# Side-chain swaps at a nanobody interface with a DUF2185 protein

The target is a bacterial DUF2185 domain-containing protein, and the sequence used may represent a single domain of it. The site combines strands carrying aromatic, aliphatic and charged side chains with loops and a C-terminal tail rich in acidic residues.

Target sequence: MNVDPNRKAYVCIHVFDNTRPINLVSRPDGDWCFLCGEEHDDDASQYRVVGIGHLFDRDNSLLELKDLQPDWEAERAAPRGAWLRTRCEFDD

Starting nanobody (VHH) sequence: DVQLVESGGGLVQPGGSLRLSCAASGFTFSNYVMSWFRQAPGKEREFIGAITGRDGTTYYAVSEKGRFTISRDNSKNTLYLQMNSLRPEDTAVYYCAARRDTSRGLYYLAGKYWGQGTLVTVSS

Computed backbone of the complex, before any changes:
Amino acid sequence: MNVDPNRKAYVCIHVFDNTRPINLVSRPDGDWCFLCGEEHDDDASQYRVVGIGHLFDRDNSLLELKDLQPDWEAERAAPRGAWLRTRCEFDD
Amino acid sequence: DVQLVESGGGLVQPGGSLRLSCAASGFTFSNYVMSWFRQAPGKEREFIGAITGRDGTTYYAVSEKGRFTISRDNSKNTLYLQMNSLRPEDTAVYYCAARRDTSRGLYYLAGKYWGQGTLVTVSS
Repeated sequence: MNVDPNRKAYVCIHVFDNTRPINLVSRPDGDWCFLCGEEHDDDASQYRVVGIGHLFDRDNSLLELKDLQPDWEAERAAPRGAWLRTRCEFDD
Repeated sequence: DVQLVESGGGLVQPGGSLRLSCAASGFTFSNYVMSWFRQAPGKEREFIGAITGRDGTTYYAVSEKGRFTISRDNSKNTLYLQMNSLRPEDTAVYYCAARRDTSRGLYYLAGKYWGQGTLVTVSS
């Protein structure tokens, strides 16, 4: 694994509770964010920090994203779908 | 060097009001989502709310129940938290945080940069 499995990853509550699949992986400022990719309402303020290795162990389809570069993100329409990689859009 | 410095904490009676400030430097303030967190003794850090950099859209944790208002002044590089109807349960160290704003709206995630905190004590 090119990524330290103890590195912090940020997850939305839906990913943490496993109520939605991981369809968006984003690396703003070099962080690792694993998200459901859907809109969150005002009560979706909860999120968690986990060791990134747990996410790779839980979902092997994420392994192809080990080389995702800082300030890039990957999105798919559904689990097991193809990842589309794009640069993060910053409001500069 | 990024710096976030909170101020305005203190002792306040139940039912009172308090306004916290967070002075930011070392980055382009309007490009960052700013957020407030708090941590009561013996508890985990708790998200209060966030405000986006460009359009000033605010998001609040459900638990704040409409008593807190977040605002920002981009010309002064300052984030604010107005707290009303304070209760003893609001006693905590309050932290501001910053994360670069993106089109994905990651404003509810833990901030990348953090201040040292300001203590608010609500007690009679």

All structures and binding changes described here are computational predictions, not observations. Residues are numbered sequentially along each chain, without an antibody numbering scheme. Every swap is in the binder, and each candidate is built from and compared with the running best, initially the starting design.

## CDR3 across the acidic loops and strands

The first candidate combines R100→G and L106→F in CDR3, and predicted binding is weaker. In the starting design, R100 forms salt bridges with target D29 and D92 and lies against target F90, while L106 rests on target P28 and L35. The candidate has no reliable pose, so its contacts are unknown. Glycine removes the side chain and loosens the backbone, a plausible cost, although the two swaps are not separated.

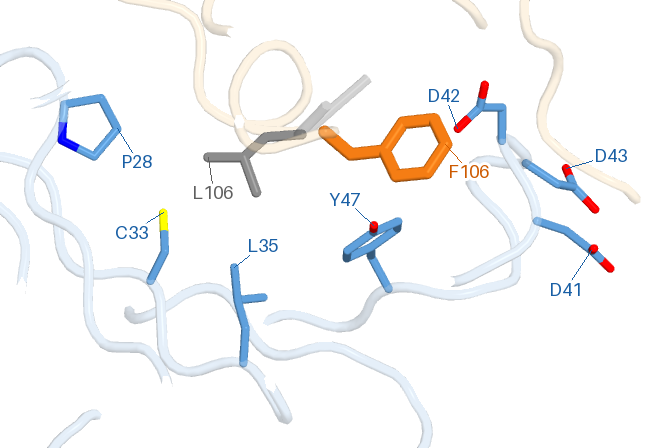
L106→F near target P28, L35 and Y47, with the old side chain in gray, the new one in orange and target residues in blue. Dashes in these pictures mark polar contacts in a single prediction; the discussion ignores those that don't recur across predictions.

With R100→K and Y108→F, predicted affinity decreases. Both swaps are conservative: lysine keeps the charge but lacks arginine's flat guanidinium group, and phenylalanine removes the hydroxyl from a ring that meets target Y47. The model cannot place this binder with confidence, so preserving charge and aromaticity is evidently not enough.

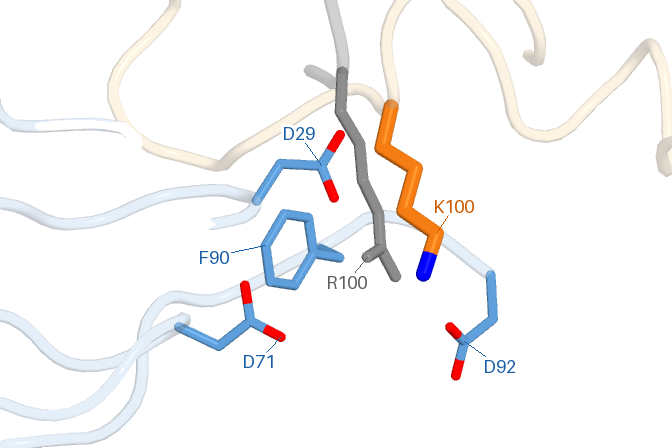
R100→K beside target D29, F90 and D92.

Combining R100→W, R104→H and Y108→D also weakens predicted binding. Binder R104 lies on target L24 and pairs with target E73 and E75, which a shorter, mostly neutral histidine is unlikely to reproduce. Aspartate at 108 adds negative charge near an already acidic surface. Without a dependable pose, the loss cannot be assigned to one swap.

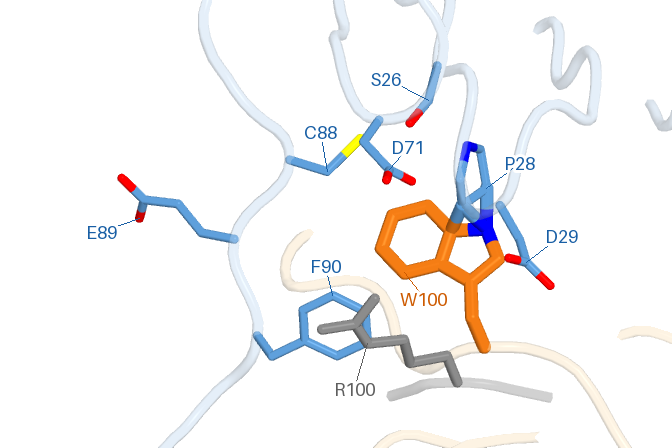
R100→W among target P28, D29, E89 and F90.

## CDR2 and the middle of CDR3

The single CDR2 swap T52→S leaves predicted affinity about the same. Neither side chain holds a steady contact with the target, consistent with the lost methyl group mattering little. Binder Y108 gains a contact with target A44, but the starting design remains the running best.

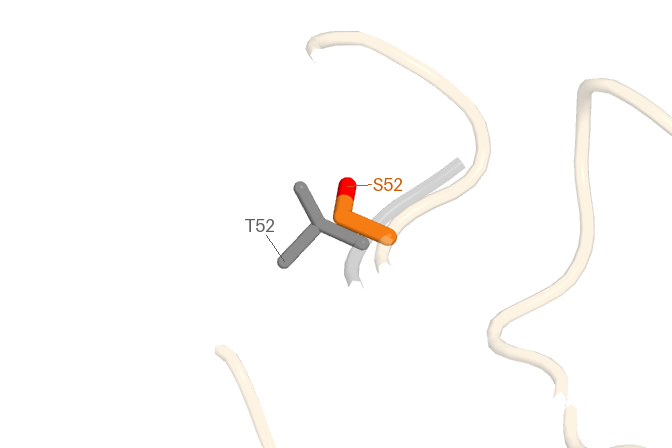
T52→S, with no target residue close enough to be drawn.

When T52→S is joined by T102→Y and L109→I, predicted binding is stronger. T102 touches only target F90, whereas Y102 lies against target S26, P28, C88 and F90 and hydrogen-bonds to S26 and E73. Tyrosine appears to suit this patch because its ring covers nonpolar surface while its hydroxyl reaches polar partners. Position 109 shifts from target Y47 to target Y10 and V49. Since T52→S is neutral alone, the gain probably comes from one or both CDR3 swaps. All three are carried forward.

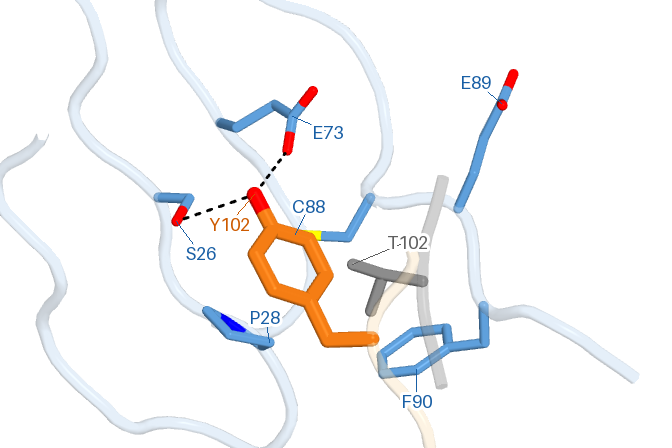
T102→Y with target S26, P28, E73, C88 and F90.

Predicted affinity decreases with Y59→A and S103→Y. In the running best, Y59 in CDR2 contacts target D42, and S103 hydrogen-bonds to the backbone of target E89. Alanine removes the ring at 59, and tyrosine may crowd the close backbone pairing at 103, but no trustworthy structure is available to check either explanation.

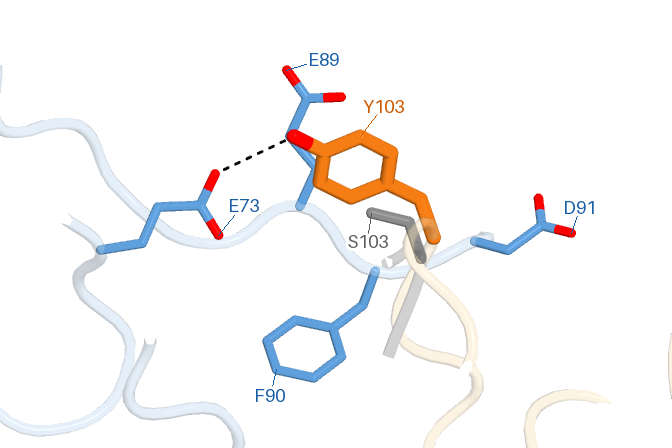
S103→Y next to target E89, F90 and D91.

The candidate carrying Y102→S, S103→P and Y108→G has much weaker predicted binding and no settled pose. Serine is probably too short to reach the partners of Y102, and proline lacks an amide hydrogen and may distort the backbone pairing with target E89. Binder Y108 only grazes target A44 at this stage, although glycine could make the loop more mobile.

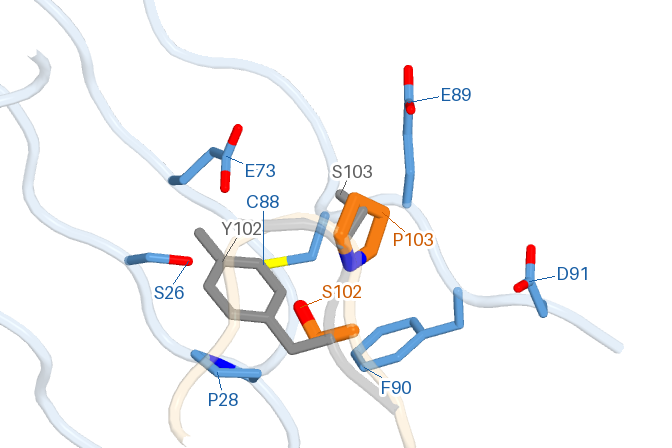
Y102→S and S103→P near target S26, E73 and E89.

## The edges of the site and the CDR3 contacts between them

Introducing R54→K and A110→E increases predicted affinity. A110 rests on target Y10, while the longer E110 forms a salt bridge with target K8, a positive charge in a largely acidic site. K54 stays against target D92 but loses the arginine's hydrogen bond to that residue's backbone. Elsewhere, binder R100 regains its salt bridge to target D92, and some packing on target D29 and Y10 is lost. The new ion pair at 110 is the likeliest source of the gain, though it is not isolated. Both swaps enter the running best.

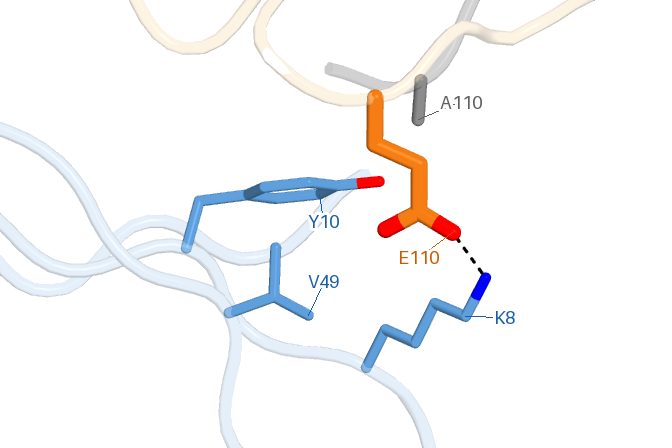
A110→E with target K8, Y10 and V49.

With Y102→I and E110→R, predicted affinity decreases sharply, and the binding mode is unresolved. Isoleucine cannot supply the side-chain hydrogen bonds to target S26 and E73, and arginine would put a like charge where glutamate pairs with target K8.

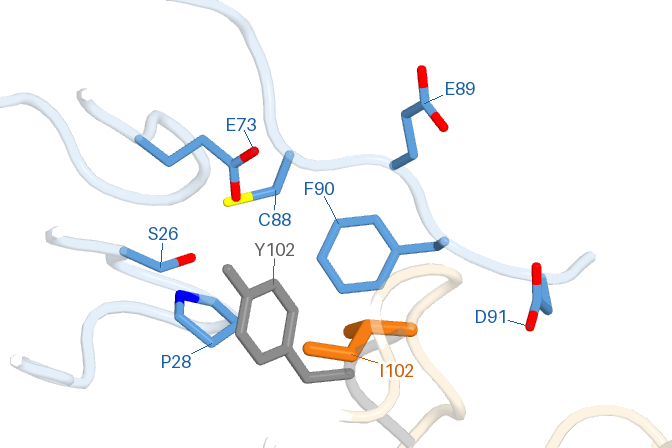
Y102→I near target S26, P28, E73 and C88.

Predicted binding is also much weaker for E110→I together with K112→Y. These swaps remove the charges that pair with target K8 and D31, respectively, along with the lysine's hydrogen bond to the backbone of target D29. Lost charge complementarity is a reasonable inference, although the new side chains cannot be located reliably.

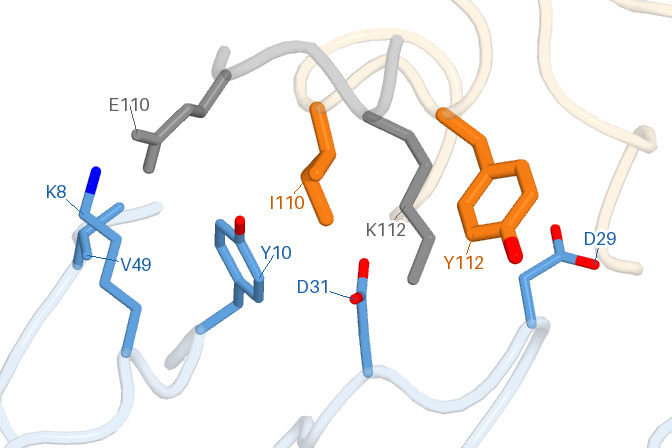
E110→I and K112→Y with target K8, Y10, D29 and D31.

The swaps K54→R, Y102→T and Y107→F produce a large decrease in predicted affinity. The first two restore starting residues, giving up the reach of Y102. The third removes the hydroxyl from Y107, which sits against target Y10, P28 and C33. The loss of Y102 is a likely contributor, but the complex is too uncertain to confirm it.

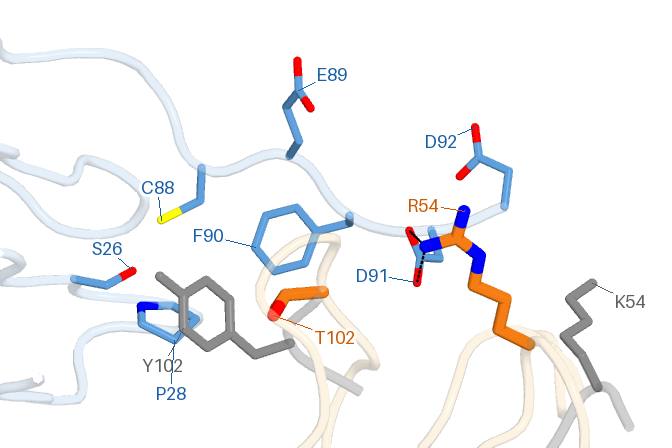
Y102→T and K54→R near target S26, P28, F90 and D92.

Pairing R99→L with L106→F leaves predicted binding essentially unchanged. R99 hydrogen-bonds to target Y10 and forms a salt bridge with target D31, which leucine merely brushes. F106 keeps the contacts that L106 now makes with target D42 and Y47 and adds a backbone hydrogen bond to Y47. Binder R104 also gains a hydrogen bond to the backbone of target G37. Gains and losses may cancel, and neither swap is kept.

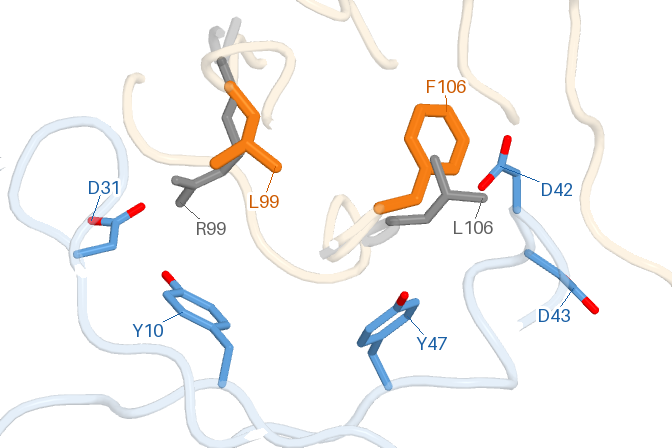
L106→F and R99→L with target Y10, D31, D42 and Y47.

For I109→V with E110→Y, predicted binding is weaker. In the running best, I109 spans target A44, Y47, R48 and V49, whereas the smaller valine retains only A44. Y110 lies against target Y10 and Y47 and hydrogen-bonds to the Y47 backbone, but the salt bridge to target K8 is gone. The new aromatic contacts apparently do not make up for these combined losses.

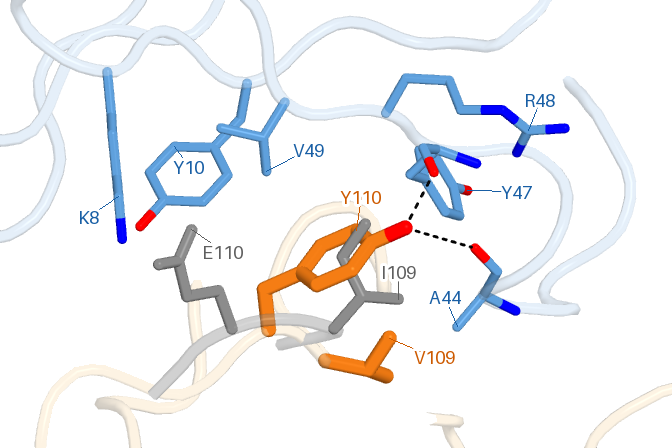
E110→Y and I109→V among target K8, Y10, A44, Y47 and V49.

A candidate with Y102→H and R104→W shows a steep decrease in predicted affinity and cannot be positioned confidently. Histidine is aromatic and polar but shorter than tyrosine, so it may fail to bridge target S26 and E73. Tryptophan adds bulk while removing the charge that pairs with target E73 and E75.

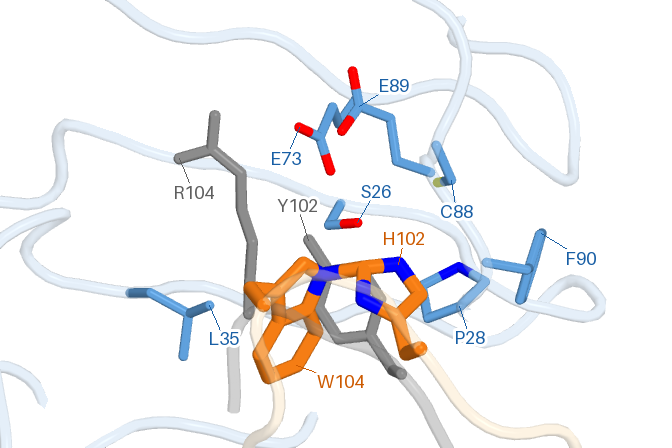
Y102→H and R104→W near target S26, P28, L35 and E73.

Together, K54→R, Y102→T and E110→G make predicted binding much weaker. No clear pose emerges, but the candidate lacks both the tyrosine that reaches target S26 and E73 and the carboxylate that meets target K8, which probably accounts for much of the decline.

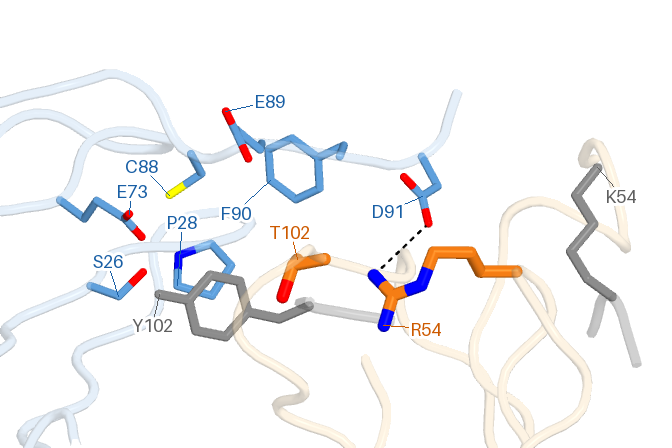
Y102→T and K54→R with target S26, E73, F90 and D91.

## The face toward the target's C-terminal tail

With N31→L in CDR1 and R100→F in CDR3, predicted affinity increases. Position 31 moves from target D92 to target F90. F100 gives up the salt bridge to target D92 and lies against target P28, D29 and F90. Binder K54 also settles on F90 as Y102 and S103 leave it, and binder Y32 gains a hydrogen bond to target D29. Covering this nonpolar patch may be worth more than an ion pair with the chain's end. The earlier R100→W candidate also offers a ring here, but its changes at 104 and 108 confound the comparison. Both new swaps are retained, with their separate contributions unknown.

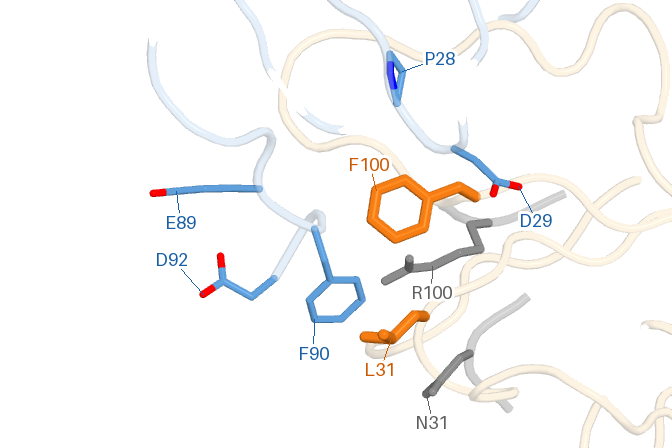
R100→F and N31→L with target P28, D29, F90 and D92.

The CDR2 swap D55→R, made alone, gives stronger predicted binding. D55 has no persistent target contact, and R55 only skims target D92, while binder Y107 gains a contact with target D31. These contacts explain little. Replacing a negative charge with a positive one near the acidic tail may improve longer-range electrostatics. The swap is kept.

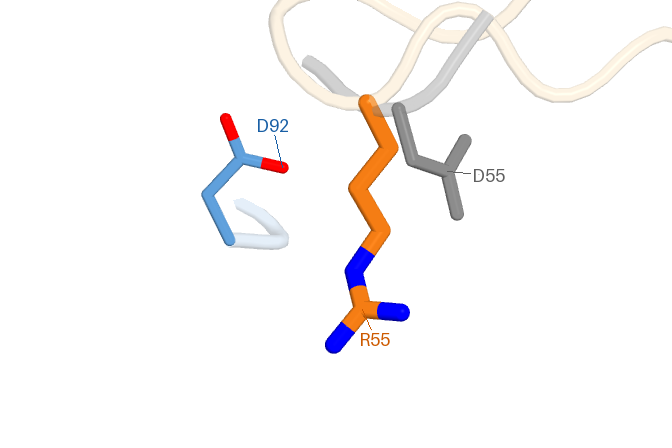
D55→R near target D92.

## The complete interface

The best design overall carries N31→L, T52→S, R54→K, D55→R, R100→F, T102→Y, L109→I and A110→E. Its predicted binding is much stronger than that of the starting design, and its interface is modelled with confidence.

Final sequence: DVQLVESGGGLVQPGGSLRLSCAASGFTFSLYVMSWFRQAPGKEREFIGAISGKRGTTYYAVSEKGRFTISRDNSKNTLYLQMNSLRPEDTAVYYCAARFDYSRGLYYIEGKYWGQGTLVTVSS

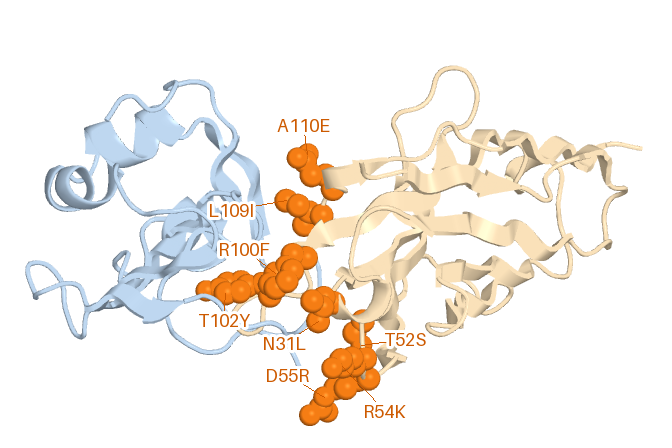
The final complex, with the target in pale blue, the binder in pale orange and side chains that differ from the start as orange spheres.

The predictions favor an interface carried by CDR3, with tyrosine at 102 to cover target P28 and C88 and hydrogen-bond to target S26 and E73. Beside it, binder D101 and S103 pair backbone to backbone with target D91 and E89, an arrangement that seems to suit a small residue at 103. Hydrophobic F100 and L31 cover target F90, Y107 lies across target Y10, P28 and C33, and I109 spans target A44 and Y47 to V49.

Charge is best matched locally: binder R104 with target E73 and E75, binder K112 with target D29 and D31, binder R55 near the acidic tail, and an acidic residue at 110 opposite target K8. Not every salt bridge appears necessary, since R99 and R100 can each be replaced without predicted loss when paired with another swap. Although the evidence comes largely from combined swaps, the predictions argue against shortening Y102 or I109, placing proline or a bulky ring at 103, and removing the charges at 104, 110 and 112.